User: What surface of the target does this minibinder cover? The target is a HigA family addiction module antidote protein from Pseudomonadota.

Target sequence: MGRMYNPPHPGETIGEDILPALGLSVTKAAEQLGVTRVALARVIHGKAAISATMARRLEAWLNGPEDGPSAESWLRGQLAYDLRQAEQAPWPRVQPARAARGGASDTRPRAGLQGTTASSGKPSRRERSGRGSKLS

Starting binder: GELVERRLRVRYRKDADGNLRVVSVEDVDRGPVSPDTGPYVVPFFIKNSLIWMIEDLETGRWHHGRIEVPPDADENEIVYDVYRQ

Co-folded model of the target and the binder:
């Protein structure tokens, strides 16, 4: 089923794919990255998150985005992992900020309250601006 | 057996220094892949190894792997399967 798979920590690709392709040990890679071997090993084994600072080091290390992943790519992988882990953990109930409640349980927000309907609000001009010429 | 999540086509070229570089990525069944519109895919080369990382937004899964390209290959594309574990 689609839930049989937990996404791997993005750091696993460093140990399983990148280091073997480079022919480097964890120790040598850590030296090149400017971090301790322990810090890199924790990322590789999924014991530490890839921070924004680490993501920038990884980008520079592999000359991203031209020749390797950008810092953003590393952070997106970490985001996917973190969110998946959070979804699998027990979670307390959260009351929606916008639900009707209390003695007005039969009251619900009306679209007219906020809706405004037709007005495209602030989201800029998706439809107008998306017309090719503006975007080139 | 094995279940295929995605089949990807990666086109690549060799630059003037002999390094392999990705030119484009396509999901064979779904069309071109873009960070803005579909699963996020980050393939790149280290020497003759194509290393790939994909965030599959439809399943919420992150996949990675490594495929070796023979040094003498005349190919300018490689097709591979991303398997469900």
């Amino acid at each position: 089923m689609g839930r049989m798979y937990n996404p791997p920590h993005p750091g696993e690709t460093i140990g399983e794919d990148i280091l073997p392709a480079l022919g480097l040990s964890v120790t040598k890679a850590a030296e090149q990255l400017g971090v301790t071997r322990v810090a890199l090993a924790r990322v590789i084994h999924g014991k530490a998150a890839i921070s924004a600072t680490m993501a920038r080091r990884l980008e520079a290390w592999l000359n991203g985005p031209e020749d390797g992943p950008s810092a953003e790519s590393w952070l997106r992988g970490q985001l996917a992992y973190d969110l998946r882990q959070a979804e699998q953990a027990p979670w307390p109930r959260v009351q929606p900020a916008r639900a009707a409640r209390g003695g007005a349980s039969d009251t619900r927000p009306r679209a007219g309250l906020q809706g405004t309907t037709a007005s495209s609000g602030k989201p800029s001009r998706r439809e107008r601006s998306g017309r090719g010429s503006k975007l080139s | 057996g094995e279940l295929v999540e995605r089949r990807l086509r990666v086109r690549y070229r060799k630059d003037a220094d002999g390094n392999l570089r990705v030119v484009s990525v396509e999901d064979v069944d779904r069309g071109p892949v873009s960070p803005d519109t579909g699963p996020y895919v980050v393939p790149f080369f280290i020497k003759n190894s194509l290393i790939w990382m994909i965030e599959d937004l439809e399943t919420g899964r992150w996949h990675h792997g490594r495929i070796e390209v023979p040094p003498d290959a005349d190919e300018n594309e490689i097709v591979y399967d991303v398997y469900r574990q």

Expert: The binder lays a sheet across target helices and loops. It covers a nonpolar patch around the target's Ile18, Ala21, Leu22, Leu62 and Pro69, an acidic stretch at Glu12, Glu16 and Asp17, and a flank bearing Arg76. Every structure and outcome described here is computed rather than measured.

User: Binder Met53 rests against the target's Thr13, Pro69 and Trp74, while Ser34 has no lasting contact. Is predicted binding impaired by S34D/M53R?

Expert: Not at all; it's enhanced, and this mutant becomes the running best. Arg53 keeps the Thr13 and Trp74 contacts and hydrogen-bonds to target Ser73, while Asp34 stays unengaged. Arginine's long stem and polar tip may suit this mixed surface, though neither mutation is tested alone.

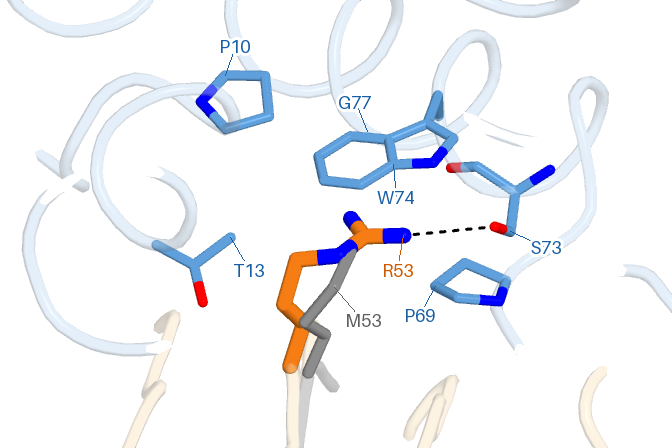
M53R near target Thr13, Ser73 and Trp74, with the old side chain gray, the new one orange and target residues blue. Each close-up shows one of several predicted models, with close polar atoms joined by dashes; the text goes by what most predictions agree on, which may be fewer bonds.

User: Binder Trp62 touches target Pro8, Gly77 and Ala80; Asn48 has no target partner. In the model, does N48D/W62V tighten or loosen the complex?

Expert: Neither appreciably, so the running best stays. Val62 meets target Pro7 and Pro8, and its backbone hydrogen-bonds to Tyr5, but binder Tyr40 and Arg53 lose some packing. Gains and losses may cancel.

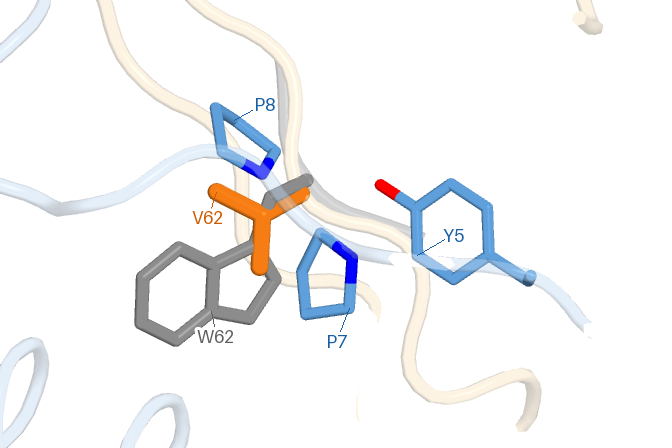
W62V near target Tyr5, Pro7 and Pro8, with the old binder laid onto the new pose.

User: Binder Ile51 lies against target Asp17 and Ile18, Glu55 grazes Arg76, Arg61 meets Tyr5, and Pro35 is unengaged. Is P35D/I51T/E55I/R61A enhancing, neutral or detrimental for predicted affinity?

Expert: Strongly detrimental. Ile55 reaches target Arg76 and Gly77, and Ala61 finds Met4, but Thr51 only skims the surface. Poorer cover for target Ile18 is one possible cause.

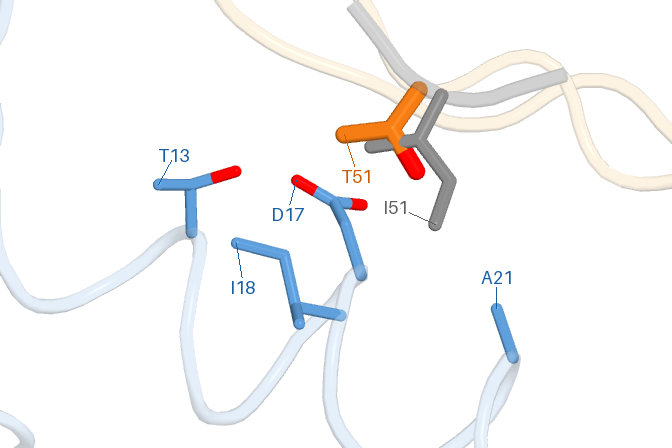
I51T beside target Thr13, Asp17 and Ile18.

User: Binder Arg21 forms a salt bridge with target Asp67, and Phe44 covers Ile18, Gly68 and Pro69. Is it true that R21Y/F44I would leave binding unaffected?

Expert: No, predicted binding drops sharply. Tyr21 cannot keep the salt bridge, and both Ile44 and binder Ile51 miss target Ile18. Either the lost charge pair or the thinner packing could be responsible.

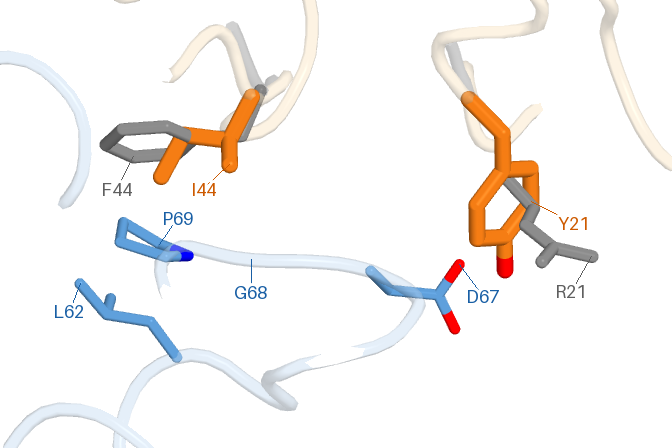
R21Y/F44I near target Asp67 and Pro69, with the old binder laid onto the new pose.

User: Binder Ser49 brushes target Ala21, Trp62 still touches Pro8, Gly77 and Ala80, and binder Pro39 and Pro70 are unengaged. Is P39L/S49I/W62V/P70D expected to bind worse?

Expert: No, better, and all four mutations join the running best. Ile49 settles onto target Ala21, and Val62 touches Pro8 and bonds through its backbone to Tyr5, although binder Arg53 loses contacts. Since W62V brings no gain alongside N48D, extra nonpolar packing from Ile49 is a plausible but unproven explanation.

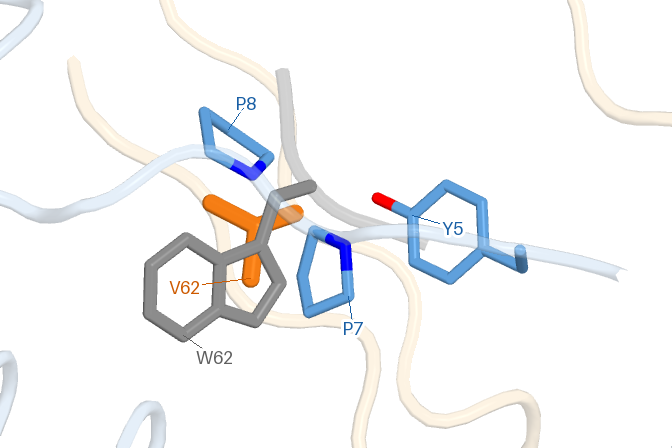
W62V by target Tyr5, Pro7 and Pro8, with the old binder overlaid on the new pose.

User: Binder Arg66 hydrogen-bonds to the backbone of target Glu16 and leans on Asp17; Leu3 has no target partner. Is L3V/R66K predicted to improve on the running best?

Expert: No, it's roughly equal and isn't kept. Lys66 reproduces both contacts and Val3 adds none, suggesting that either long, positive side chain suits this acidic stretch.

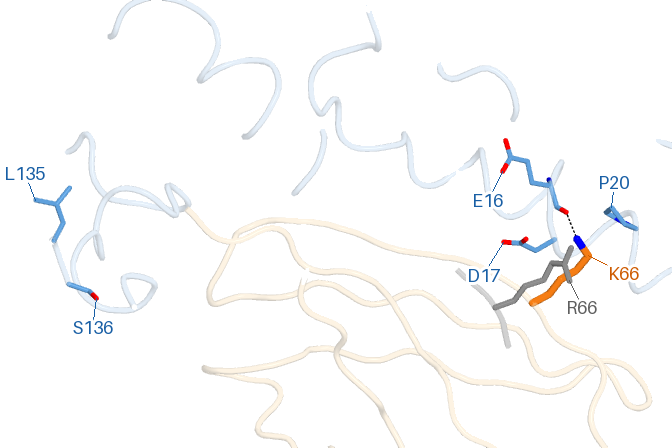
R66K beside target Glu16, Asp17 and Pro20.

User: Binder His64 nestles among target Pro8, Glu12, Thr13 and Glu16, hydrogen-bonding to Glu12 and Asp17. Arg53 grazes target Pro10 and Gly77, Arg61 meets Tyr5, and Asp81 is unengaged. Is predicted binding impaired by R53M/R61Q/H64R/D81E?

Expert: Yes, impaired. Arg64 forms salt bridges with target Glu12 and Asp17, and Met53 meets Thr13 and Pro69. However, Gln61 leaves target Tyr5, and binder positions 62 and 64 both release Pro8. The new charge pairs apparently cannot offset the poorer fit.

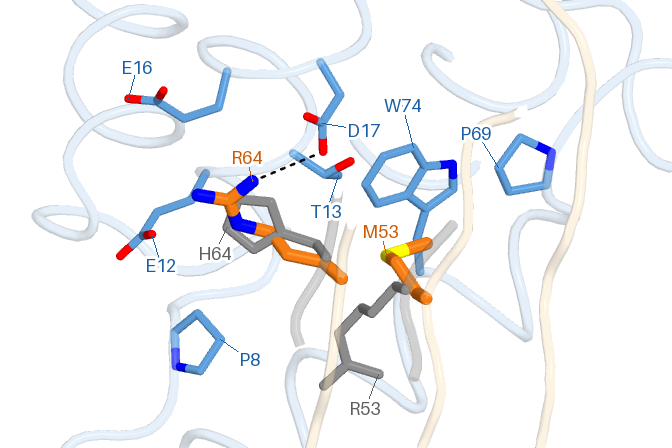
R53M/H64R among target Glu12, Thr13, Asp17 and Pro69.

User: Binder Val42 touches target Pro69 and Ser73, and Phe44 now spans Ile18, Leu62, Gly68 and Pro69. Leu57 brushes target Arg76, and Asp81 is unengaged. Does V42T/F44W/L57R/D81R tighten or loosen the modelled complex?

Expert: It loosens it. Trp44 keeps the same partners, but Thr42 loses target Ser73, binder Ile46 loses Ile18, and binder Val62 loses Tyr5 and Pro8. Neither new arginine engages. The bulkier ring may nudge the sheet out of place.

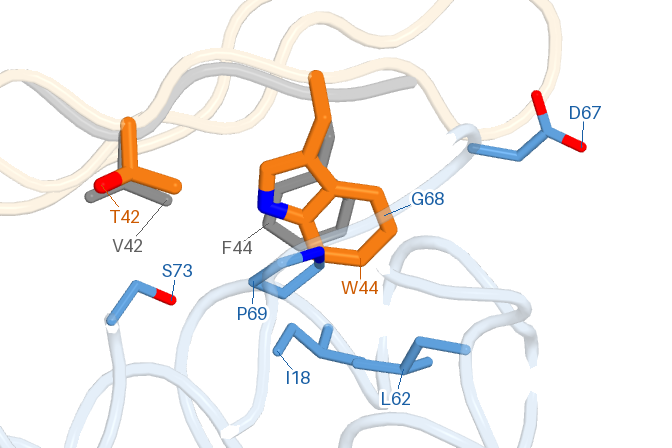
V42T/F44W against target Ile18, Leu62, Pro69 and Ser73.

User: Binder Val4, Glu5, Glu58 and Thr59 make no persistent target contact. How would you classify the effect of V4T/E5R/E58D/T59D on computed affinity?

Expert: Strongly detrimental. The replacements are also unengaged, yet binder Glu55 loses its salt bridge to target Arg76, Ile51 loses Ile18, and His64 loses Pro8. Contacts at the mutated sites don't explain this.

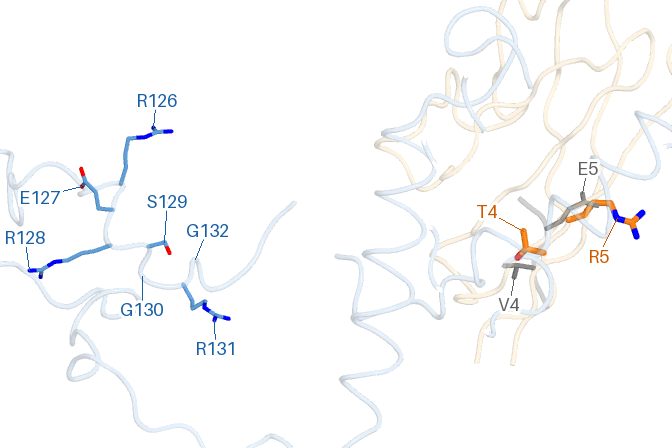
V4T/E5R with the target stretch from Arg126 to Gly132.

User: Binder Ile46 sits on target Ile18, Ala21 and Leu22, Arg53 skims Pro10 and Gly77, and binder Thr59 and Glu68 are unengaged. Would I46V/R53S/T59I/E68K leave binding unaffected?

Expert: No, predicted binding falls steeply. The binder cannot be placed reliably, so its new contacts are unknown. Shortening Ile46 might weaken nonpolar packing, but that is conjecture.

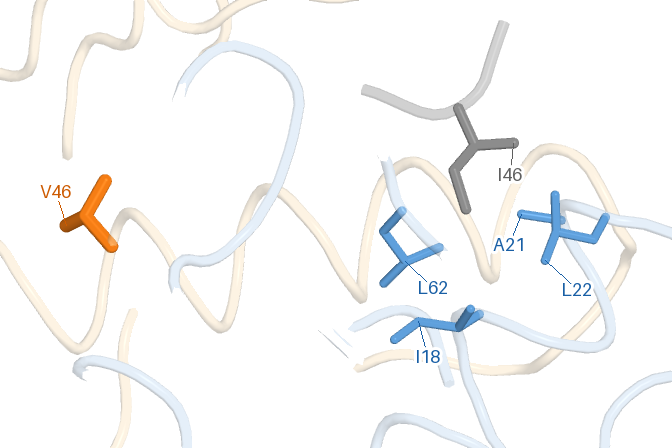
I46V near target Ile18, Ala21 and Leu22, with the mutant laid onto the earlier design's pose.

User: Binder Val42 contacts target Pro69 and Ser73, while Val4, Arg7 and Asp29 have no target partners. Is V4M/R7E/D29F/V42L expected to bind worse?

Expert: Yes, worse. Leu42 keeps only Pro69, the other replacements stay unengaged, and binder Glu55 loses its bridge to target Arg76. Leucine may fit less neatly than compact valine, though indirect effects remain possible.

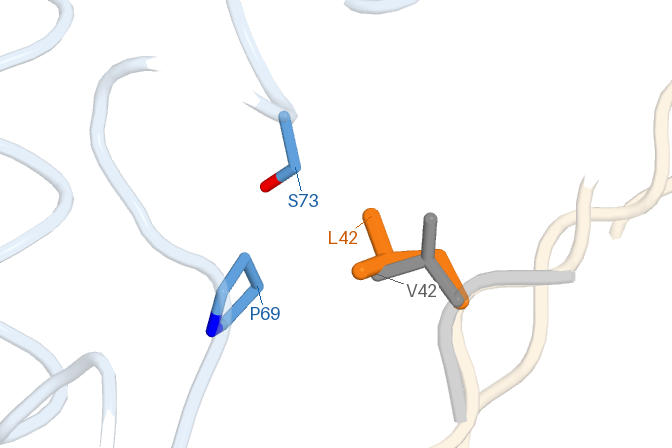
V42L beside target Pro69 and Ser73.

User: Binder Ile49 rests on target Ala21, Arg53 grazes Pro10 and Gly77, Leu57 grazes Arg76, and Asp29 is unengaged. Is D29V/I49A/R53L/L57M a predicted improvement on the running best?

Expert: No, a large step backward. The binder sits differently, with Ala49 hardly reaching target Ala21 and the other replacements making no lasting contact. Lost bulk at position 49 or lost charge at 53 could contribute.

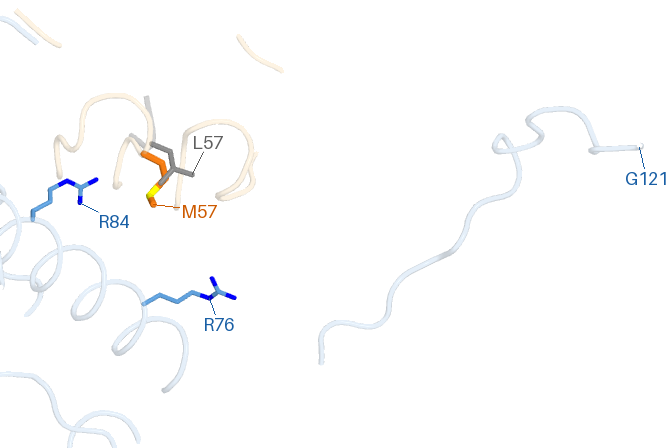
L57M with target Arg76, Arg84 and Gly121.

User: Binder Phe44 covers target Ile18, Leu62, Gly68 and Pro69, and Pro35 now brushes Arg76. Is predicted binding impaired by P35A/F44Y?

Expert: No, it's about preserved, and the running best stays. Ala35 is unengaged, while Tyr44 loses target Leu62 but holds the rest. A similarly sized aromatic ring seems to do much the same job.

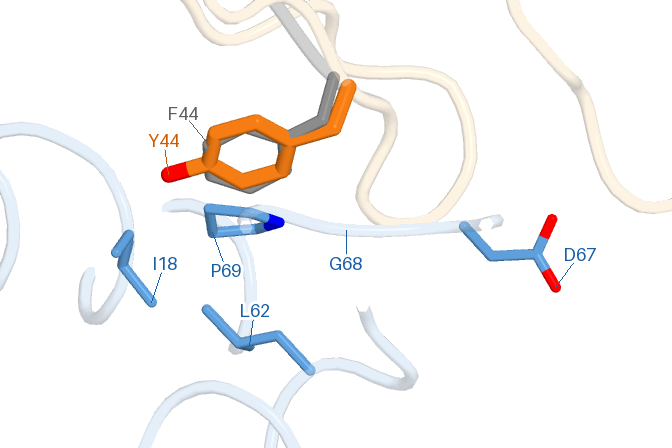
F44Y among target Ile18, Leu62, Gly68 and Pro69.

User: With binder Phe44 on that same patch and Ile49 on target Ala21, does F44V/I49Q tighten or loosen the modelled complex?

Expert: It loosens it greatly. Gln49 still meets Ala21, but Val44 misses target Ile18 and Leu62, and binder Ile51 also leaves Ile18. This echoes the mutant containing F44I, suggesting that short, branched side chains cannot span the patch.

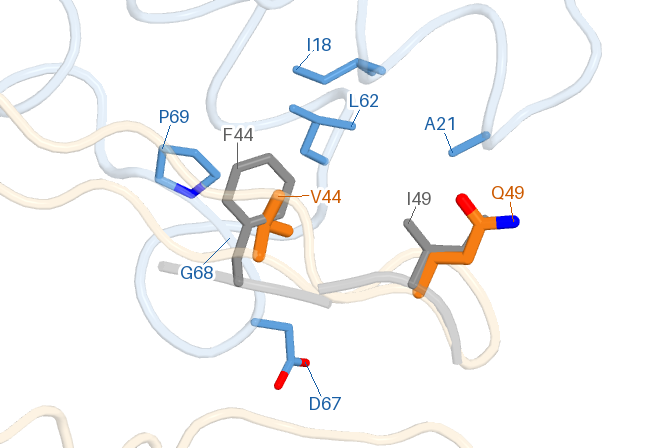
F44V/I49Q near target Ile18, Ala21, Leu62 and Pro69.

User: R30Y/F44L/I67K/Q85R replaces that same ring, along with binder Gln85, which skims target Arg125, and the unengaged Arg30 and Ile67. Is its predicted effect enhancing, neutral or detrimental?

Expert: Detrimental. Leu44 holds target Ile18 and Pro69 but loses Leu62 and Gly68, and the other replacements find no partners. Leucine probably covers less than a flat ring, although its effect isn't isolated.

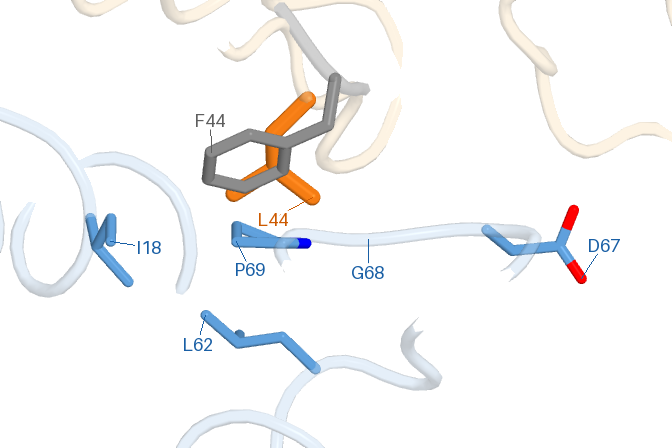
F44L among target Ile18, Leu62, Gly68 and Pro69.

User: Binder Ile46 contacts target Ile18, Ala21 and Leu22, while Asp81 is unengaged. Is it true that I46R/D81S would leave binding unaffected?

Expert: No, predicted binding drops. Arg46 lies against target Leu22 and Leu62 and hydrogen-bonds to the backbones of Leu62 and Asp67, but gives up Ile18 and Ala21. Ser81 adds no contact. The polar bonds seem a poor trade for isoleucine's nonpolar fit.

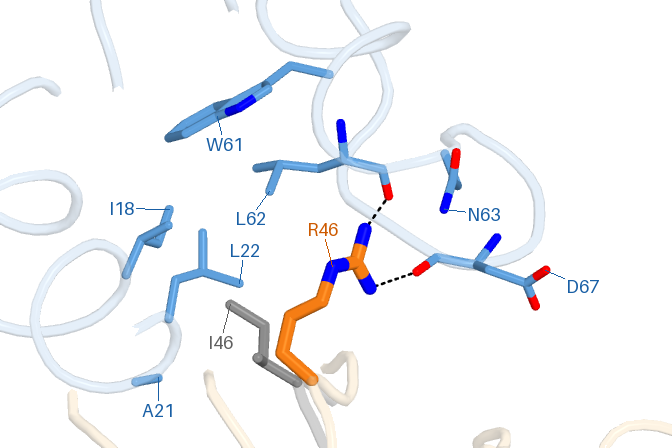
I46R among target Ile18, Leu22, Leu62 and Asp67.

User: Binder Gly60 bonds through its backbone to target Arg84, Gly65 grazes Asp17, and His64 and Arg66 hydrogen-bond along the acidic stretch. Is G60W/H64T/G65I/R66P expected to bind worse?

Expert: Yes, far worse, with no dependable placement from which to read contacts. Proline lacks a backbone amide hydrogen and may disrupt this binder strand, and losing histidine or crowding the glycine sites could also hurt.

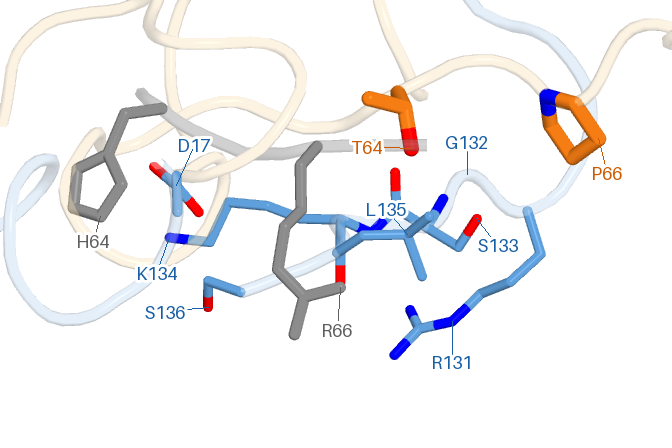
H64T/R66P near target Asp17 and Arg131 to Ser136, with the mutant laid onto the earlier design's pose.

User: Binder Ile46 covers target Ile18, Ala21 and Leu22, Arg66 holds Glu16 and Asp17, Leu57 brushes Arg76, and Gly65 brushes Asp17. Is I46R/L57F/G65S/R66K predicted to improve on the running best?

Expert: No, it's a large step backward, and the bound arrangement is too uncertain to interpret. R66K is tolerated alongside L3V, so suspicion falls more on I46R, perhaps compounded by L57F or G65S.

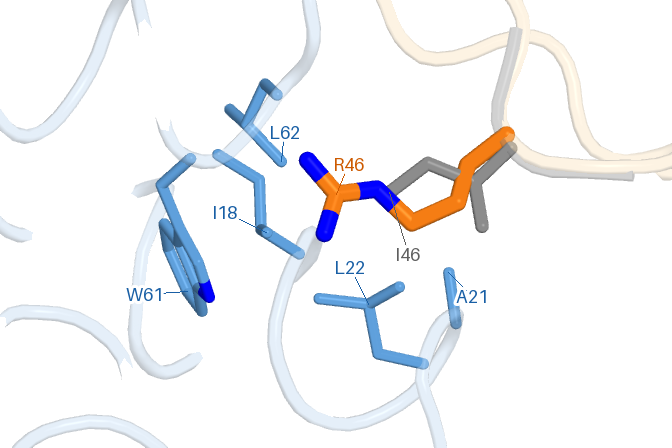
I46R near target Ile18, Ala21 and Leu22, with the mutant overlaid on the earlier design's pose.

User: Binder Val42 touches target Pro69 and Ser73, Phe44 spans the nonpolar patch, and Leu3 and Glu68 are unengaged. Is predicted binding impaired by L3A/V42I/F44L/E68R?

Expert: Yes, severely. Ile42 merely skims target Ser73, Leu44 keeps only Leu62 and Pro69, and Ala3 and Arg68 stay unengaged. Binder Glu55 and His64 also lose contacts. Reshaping two neighbouring side chains may unseat the sheet.

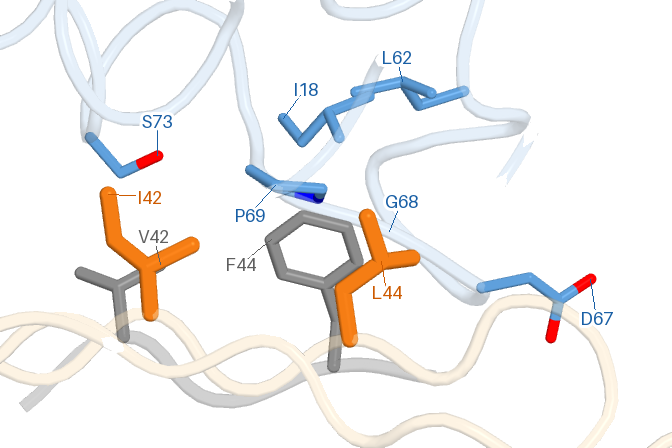
V42I/F44L near target Ile18, Leu62, Pro69 and Ser73.

User: Which design is best overall?

Expert: The one carrying S34D/P39L/S49I/M53R/W62V/P70D, which is predicted to bind far better than the start and has a confidently modelled interface.

Its sequence: GELVERRLRVRYRKDADGNLRVVSVEDVDRGPVDPDTGLYVVPFFIKNILIWRIEDLETGRVHHGRIEVDPDADENEIVYDVYRQ

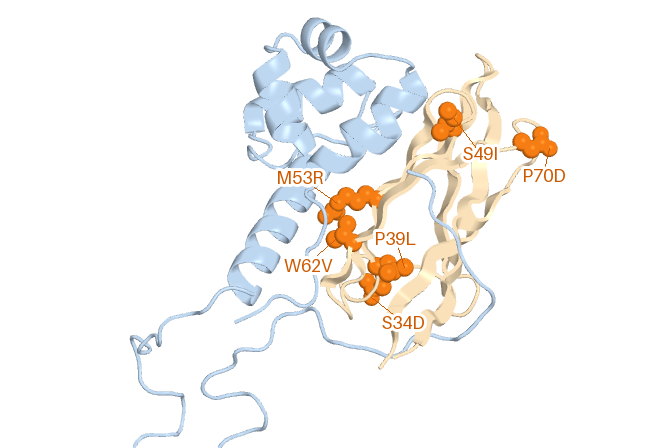
The whole final complex, with the target pale blue, the binder pale orange and side chains that differ from the start as orange spheres.

User: What does this target want from a binder?

Expert: The predictions favor close nonpolar cover around the target's Ile18, Ala21 and Pro69. On the binder, that means phenylalanine or tyrosine at 44, compact valine at 42, and isoleucine at 46, 49 and 51.

Around that core, they favor histidine at 64 and arginine or lysine at 66 facing the target's acidic stretch. Binder Arg21 pairs with target Asp67, Glu55 pairs with target Arg76 and Arg84, and binder Arg61 and Val62 hold target Tyr5. Binder Arg53 seems worth keeping, though its faint final contacts don't explain why.

The predictions disfavor mutants with aliphatic side chains or tryptophan at binder position 44, arginine at 46, smaller or more polar replacements for those isoleucines, or proline at 66. Because the mutations come in groups, each preference is an inference, and even changes outside the contact surface can carry a large predicted cost.